Target, an AbiEi antitoxin C-terminal domain-containing protein from Gemmatimonadota: MARSIPPSLAALVEHLELERKPTVTLEEISRIAEEQGLKTPGRIVAHRLARLGWLLRTPVRGAWEFAPADRAGAIPDADPLLPLKALLSASREDLPAALALGSALWIQDLAERSPDRGEVALPYGIPIPPALRREYRVLRHTAHLDPAHVGGLPVQRPATVLVHLATRPTAVRSWSSVLDCLEALTQLSSYDEIATELRGRPKSVHVRLAYLTSGVEPELSSRLGIEPAGKVWFGPRRTLRRHDSTWNVADTVLPYHPSEVRRRP

Starting binder, a 118-residue nanobody (VHH): ELQLVESGGGLVQAGGSLTVSCAASGRTLWFLIMGWSRQAPGKERELVAVIKQRGRTSYADTVKGRFTISRDNAKNTLYLQMNSLKPEDTAMYYCAAARIYDDEPSYWGQGTQVTVSG

Predicted structure:
């Protein structure tokens, strides 16, 4: 059934189409209605537009996906990032979330497969919104660089991903997929960016990064002044897959030695 | 530093075909978005074709079906195959590269001239 538009709401729908926002909040609808002189409360406007198919439900209360005219009458495709988009649109305090690790690689088109469940980083000390916890795998990580944006979504920069990997090797679900992206991550990062992300972190994180990048960027350690320290675990403390004598790293997670990760021809 | 050098431009008759190439020196990175833009005299530069890191492509409406972008990562080379050329395709063609989150390409070549006569 083709969507209809009440004449009194036509200007508001046109406004939403011209703004090209993927999501809209109750506050935004109310603001636009007031600006256009509508007497109808924003909640009633939102309800009418939702009933008519112009607004689609999201998991976040008070936020909808806007379905512009070129999508009229179609059942919208599932967007695994819609809950994050809706949450960020509804947040009053600029939630400092970012797509992380495998999800960051995937949205940057560096990895072929998306993770089964989207990964979102949130700094320590920020309460995890229930909608975020419900929809995503939330990882605690405090980045030092501001995130990049892809399609309007905050995403860990490559240097942030590298240091996050070294900080929490156990956070990774598929190391083979991540290893395939190491060349890209190092080439897309400057030494200054990596140094910024490393600043203030334990020596074990520095050593893990040197170990992890030893094949794709062997000069990283000397450029950043990273030196071996005491024994460092890469992964949980369990049966070793290998021990690296250069960095004194006990590795329980990587499928092969990172020095075997080579630049693509 | 990544440097991009275009070649293969020239004069061609309307309806003809031409392939332009972009050789990368330094590091060509399969993880960059690459593309072709063109600029005709007195006009603004316009995006012609884009190829993403894993090979997905997109084209300007004015060239869809006639132009094909491709890349050979082993040779560090980007290509634009131009078929059914029209006089309106006459322009300086530029190779460009960007990270996915860049607003504008970070690397540009100096361009190669394509002139379509007749």
């Amino acid at each position: 059934m083709a969507r209809s538009i009440p004449p009194s709401l036509a200007a508001l729908v046109e406004h939403l189409e011209l703004e090209r926002k993927p999501t809209v909040t109750l506050e935004e609808i109310s603001r636009i209605a007031e600006e256009q002189g509508l007497k109808t409360p924003g909640r009633i406007v939102a309800h009418r537009l939702a009933r008519l198919g112009w607004l689609l439900r999201t998991p976040v209360r008070g936020a909808w996906e806007f379905a512009p005219a070129d999508r009229a009458g179609a059942i919208p495709d599932a967007d695994p990032l819609l809950p994050l988009k809706a949450l960020l649109s509804a947040s009053r305090e600029d939630l400092p979330a970012a797509l992380a690790l495998g999800s960051a690689l995937w949205i940057q088109d560096l990895a072929e497969r998306s993770p089964d469940r989207g990964e979102v980083a949130l700094p320590y000390g920020i309460p995890i919104p229930p909608a975020l916890r419900r929809e995503y795998r939330v990882l605690r990580h405090t980045a030092h660089l501001d995130p990049a944006h892809v399609g309007g979504l905050p995403v860990q920069r490559p240097a942030t991903v590298l240091v996050h990997l070294a900080t929490r090797p156990t956070a990774v679900r598929s190391w083979s997929s991540v290893l395939d992206c190491l060349e890209a991550l190092t080439q897309l990062s400057s030494y200054d960016e990596i140094a910024t992300e490393l600043r203030g972190r334990p020596k074990s994180v520095h050593v893990r990064l040197a170990y992890l990048t030893s094949g794709v960027e062997p000069e990283l350690s000397s450029r950043l002044g990273i030196e071996p320290a005491g024994k460092v675990w890469f992964g949980p403390r369990r049966t070793l897959r290998r021990h690296d004598s250069t960095w004194n790293v006990a590795d329980t997670v990587l499928p092969y030695h990172p020095s075997e990760v080579r630049r693509r021809p | 530093e990544l440097q991009l050098v275009e070649s293969g431009g020239g004069l061609v008759q309307a309806g003809g075909s031409l392939t332009v190439s972009c050789a990368a020196s330094g590091r060509t990175l399969w993880f960059l978005i690459m593309g072709w833009s063109r600029q005709a005299p007195g006009k603004e530069r316009e995006l012609v074709a884009v190829i993403k890191q894993r090979g997905r492509t997109s084209y300007a409406d004015t060239v869809k079906g006639r132009f094909t972008i491709s890349r050979d990562n082993a040779k560090n080379t980007l290509y634009l195959q131009m078929n059914s050329l029209k006089p309106e395709d006459t322009a300086m063609y530029y190779c460009a590269a960007a990270r996915i989150y860049d607003d504008e390409p970070s690397y540009w070549g100096q361009g190669t001239q394509v002139t379509v006569s007749g």

The starting site combined helices and loops. The binder's CDR1 lay against the target helix carrying E183, A184, Q187 and L188. CDR2 faced the acidic loop around target D109 and E112, and CDR3 rested on target Q108, A148, V150 and P158. Numbering is sequential along each chain, rather than by an antibody scheme. All structures and binding effects here are computed estimates, and none was measured.

## Variant 1: W30→K

The first mutation was W30→K, and the result was predicted to bind far more tightly than the start. In CDR1, tryptophan had hydrogen-bonded to target E183 and leaned on A184 and R264. Lysine formed a salt bridge with target E183 and a hydrogen bond to the R264 backbone, suggesting that a flexible cation suited this acidic spot. The pose shifted, bringing binder T28 against target Q187 and binder R99 near target E193 and the like-charged R157. This became the running best.

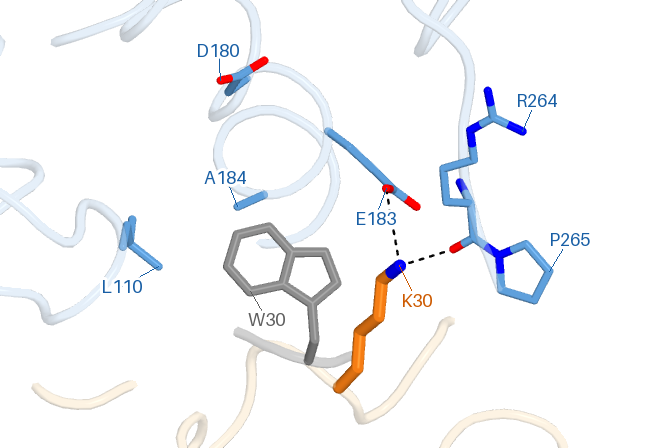
W30→K, with the old side chain gray, the new one orange, and target residues including E183, A184 and R264 blue. Dashes in these pictures mark polar contacts in a single prediction; the discussion ignores those that don't recur across predictions.

## Variant 2: T28→I

In the modelled complex, T28→I bound less favorably than the running best. Both side chains at this CDR1 position touched target Q187, so the extra hydrophobic bulk found no new partner. Binder R27 lost a hydrogen bond to the target Q187 backbone, and binder R99 its salt bridge with target E193, though neither loss was clearly the cause. T28 stayed.

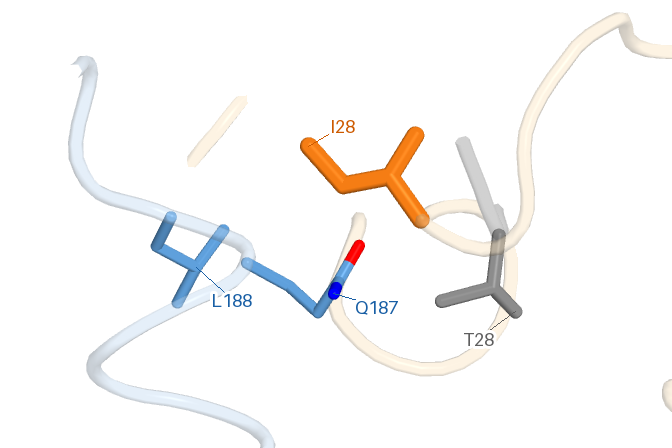
T28→I beside target Q187 and L188.

## Variant 3: E104→D

The binder bearing E104→D was predicted to stick far better than the running best. In CDR3, glutamate had lacked a stable partner, whereas aspartate hydrogen-bonded through its backbone to target R57 and R61. The nanobody repositioned, placing its I33 on target P59 and its L47 on target T23. Since the new hydrogen bonds used the backbone, the shorter side chain probably helped by letting the loop settle differently.

Binder R54 lost its salt bridge with target D109, and both contacts lost in variant 2 disappeared here too, so they were apparently dispensable. E104→D was carried forward.

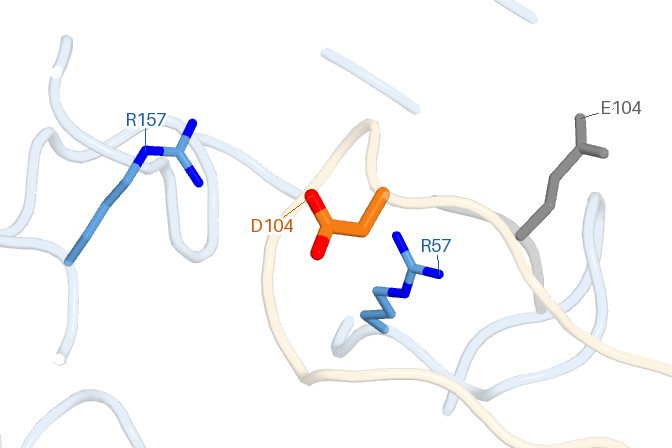
E104→D near target R57 and R157, with the old binder laid onto the new pose.

## Variant 4: M34→Y

The M34→Y variant was expected to show weaker binding than the running best. Methionine and tyrosine both only grazed target P59 from CDR1, so the contacts did not explain the drop. M34 was retained.

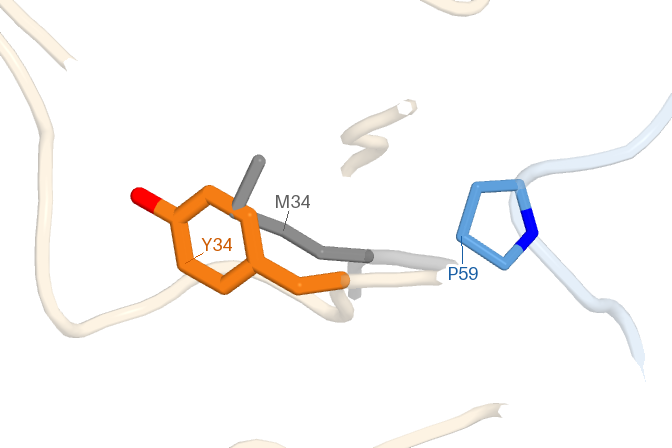
M34→Y near target P59.

## Variant 5: G35→L

Next came G35→L, computed to be a far looser binder than the running best. Glycine in CDR1 had hardly reached target P59, while leucine pressed against it. Binder R54 traded its backbone hydrogen bond to target D109 for a salt bridge, binder V50 left target T58, and binder R56 lost its salt bridge with target E65. The added bulk may have wedged the surfaces apart. G35 stayed.

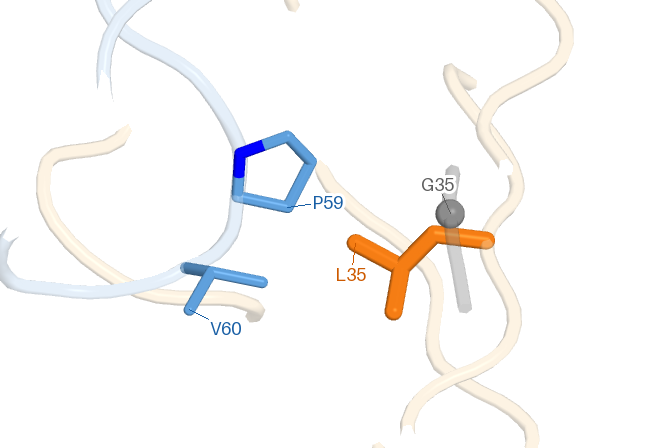
G35→L beside target P59 and V60.

## Variant 6: I100→L/Y101→F

As modelled, I100→L/Y101→F bound less favorably than the running best. In CDR3, leucine kept isoleucine's contact with target Q108 but missed V150. Phenylalanine preserved the ring's packing on target Q108, A148, V150 and P158 but, lacking a hydroxyl, lost the hydrogen bond to Q108. Binder R56 also parted from target E65. Either mutation could have been responsible, and neither was kept.

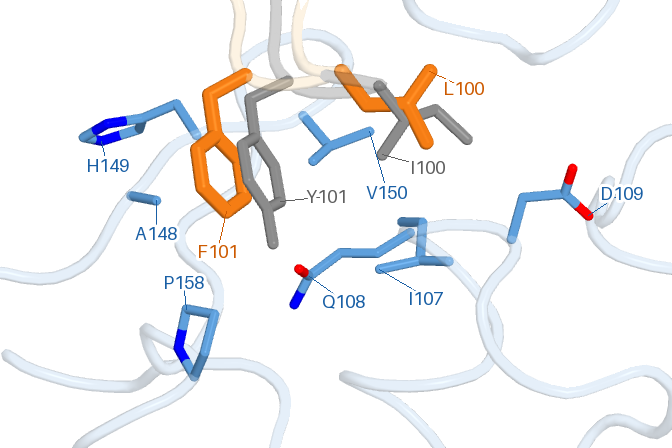
I100→L/Y101→F among target Q108, A148, V150 and P158.

## Variant 7: R54→K

With R54→K, the binder was predicted to stick far worse than the running best. This CDR2 arginine had spanned target D109, A111 and E112, forming a salt bridge with E112. Lysine reached and paired with only D109. The pose moved, lifting binder I33 and L47 off target P59 and T23. Charge alone seemed insufficient, perhaps because the loop suited arginine's longer reach and broad, flat tip. R54 remained.

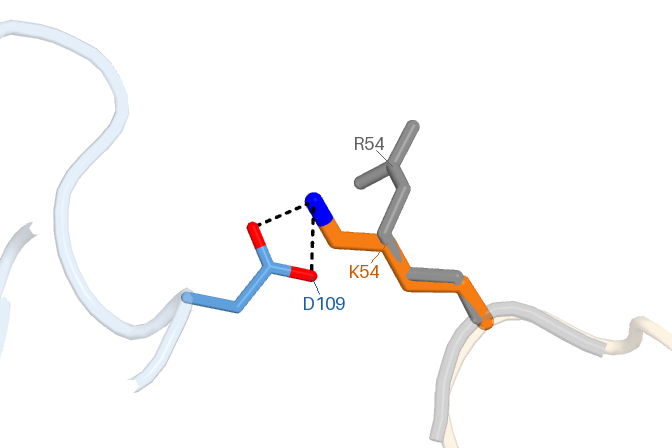
R54→K near target D109, with the old binder laid onto the new pose.

## Variant 8: L32→K/Y59→H

Much weaker binding than the running best was expected for L32→K/Y59→H. CDR1 position 32 only brushed target L188 before and after, while CDR2 position 59 lost a faint contact with target P22 and T23. The pose changed, and binder F31 and I33 came off target L188 and P59. The mutated residues may have supported the binder's own loops, but their effects could not be separated. Both mutations were dropped.

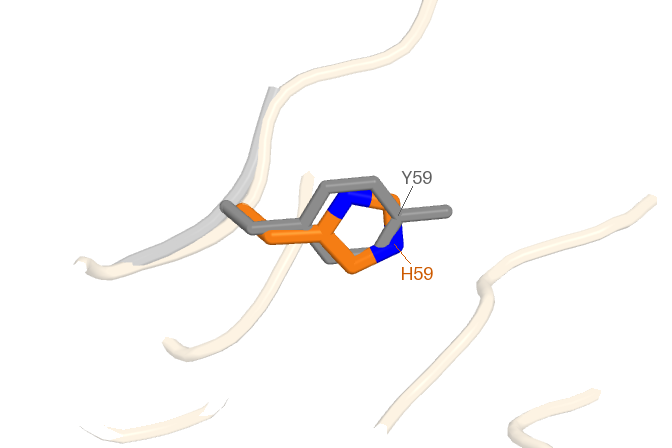
Y59→H, with no target residue close enough to be drawn.

## Variant 9: K52→T/S58→T

The pair K52→T/S58→T gave a far looser predicted binder than the running best. Both CDR2 residues had engaged target E65, lysine by a salt bridge and serine by a hydrogen bond. Binder T52 merely skimmed target D109, and binder T58 had no lasting partner. Releasing E65 plausibly caused the accompanying shift away from target P59 and T23. The running best stood.

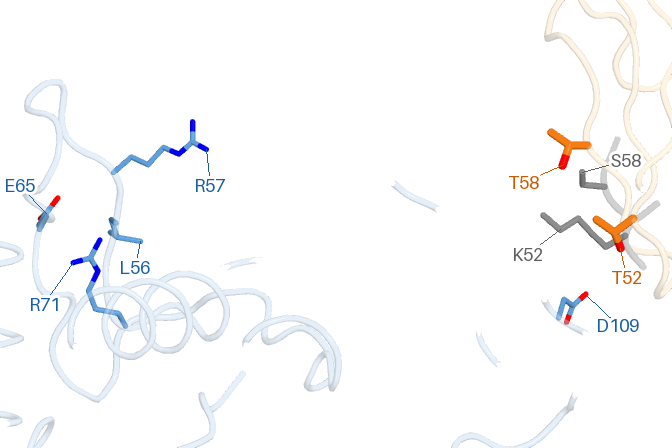
K52→T/S58→T with target L56, R57, E65, R71 and D109.

## Variant 10: K52→R/R99→K

In the computed complex, K52→R/R99→K bound more favorably than the running best. Binder R52 kept the salt bridge with target E65, adding packing on target L56 and a hydrogen bond to the target R57 backbone. In CDR3, K99 still held target L188 and lost a backbone hydrogen bond to target R57, but it no longer crowded the positive charge of target R157. Richer CDR2 contacts, reduced repulsion or both could explain the gain. The pair was carried forward.

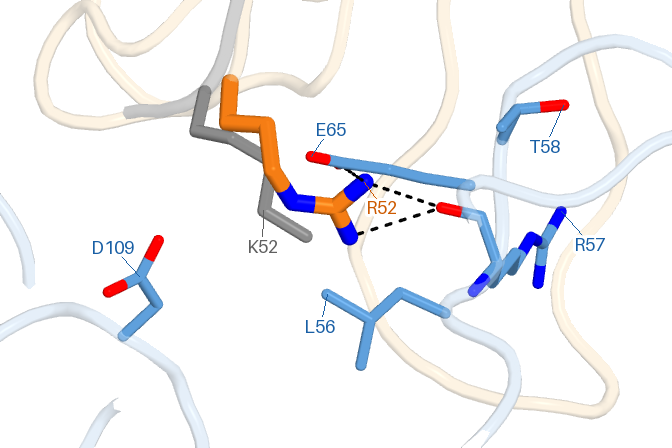
K52→R with target L56, R57 and E65.

## Variant 11: K30→W

The binder bearing K30→W was predicted to stick worse than the running best. Restored to CDR1, tryptophan rested on target R264 but lacked lysine's salt bridge with target E183 and its hydrogen bond to the R264 backbone. Binder T28 also left target Q187. As in variant 1, charge pairing appeared more useful here than aromatic bulk, and K30 stayed.

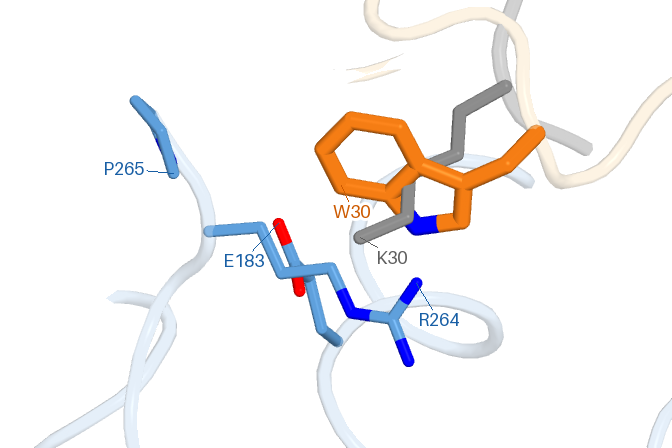
K30→W beside target E183, R264 and P265.

## Variant 12: S58→R/Y101→A

The S58→R/Y101→A variant was expected to bind far more weakly than the running best. Arginine lost serine's hold on target E65 and found no replacement. Alanine scarcely reached target V150, giving up tyrosine's broad packing and its hydrogen bonds with target Q108 and R57. The pose shifted as well. Removing the ring was probably costly, although the CDR2 mutation could have contributed. Neither was kept.

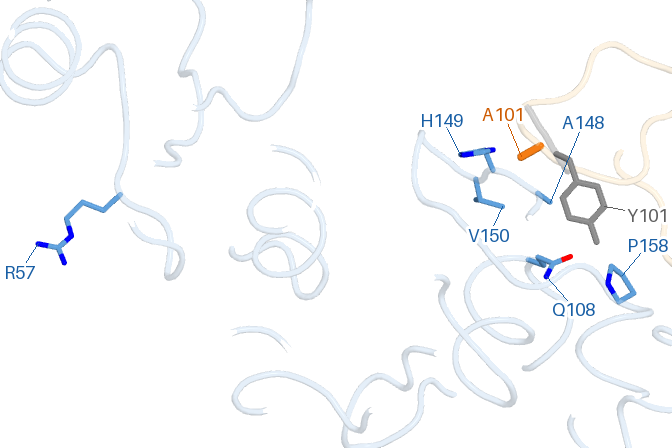
Y101→A among target R57, Q108, A148, V150 and P158.

## Variant 13: P105→V

For P105→V, the prediction was a binder about as tight as the running best. Both residues sat in CDR3 at the fringe of target R57. Neighboring binder S106 lost its hydrogen bond to that arginine at no evident net cost. P105 remained.

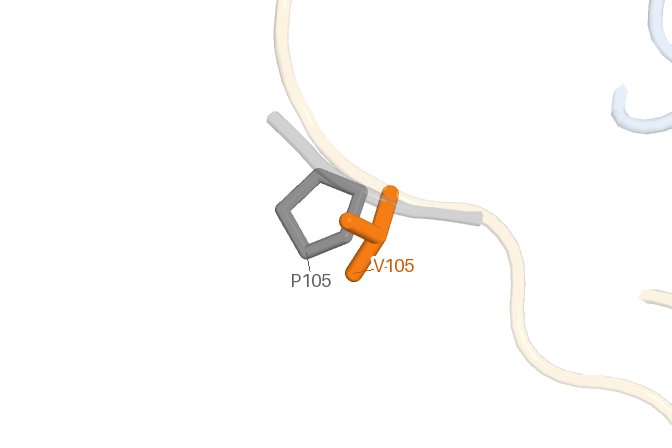
P105→V, with no target residue near enough to be shown.

## Variant 14: I100→L/S106→E

In the model, I100→L/S106→E bound far less favorably than the running best. Leucine kept target Q108 and exchanged target V150 for A148. Further along CDR3, serine had hydrogen-bonded to target R57 and the P59 backbone, whereas glutamate made no stable contact. The pose moved, again separating binder I33 and L47 from the target. Glutamate may have been too large despite the nearby positive charge, but I100→L was never tested alone. Both were dropped.

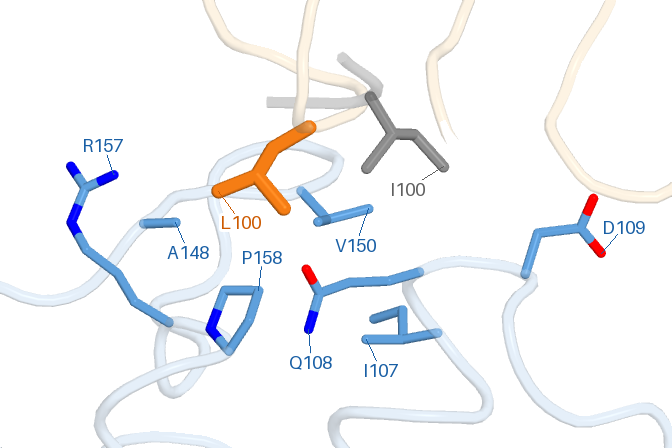
I100→L with target Q108, A148 and V150.

## The overall best

Variant 10, carrying W30→K/K52→R/R99→K/E104→D, was predicted to bind far better than the start, with a confidently modelled interface.

Its sequence: ELQLVESGGGLVQAGGSLTVSCAASGRTLKFLIMGWSRQAPGKERELVAVIRQRGRTSYADTVKGRFTISRDNAKNTLYLQMNSLKPEDTAMYYCAAAKIYDDDPSYWGQGTQVTVSG

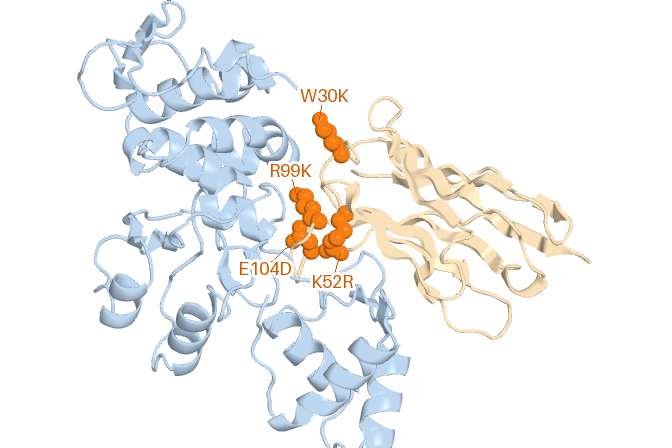
The whole final complex, with the target pale blue, the binder pale orange and side chains that differ from the start as orange spheres.

The predictions favored specific cations against the target's acidic patches: binder K30 at target E183, binder R52 at target E65 alongside binder S58, and binder R54 across target D109 and E112. In CDR3, they favored I100 and Y101 against the target Q108/V150 surface, the short D104 with its backbone facing target R57, and a small, polar S106. Support for binder positions 52, 58, 99, 100, 101 and 106 came only from paired mutations.

The predictions argued against bulk at binder positions 30, 34 and 35, isoleucine at 28, and assuming that lysine can replace arginine. Most of the large predicted losses also pulled binder I33 off target P59, usually with binder L47 leaving target T23, so that seating looked worth preserving.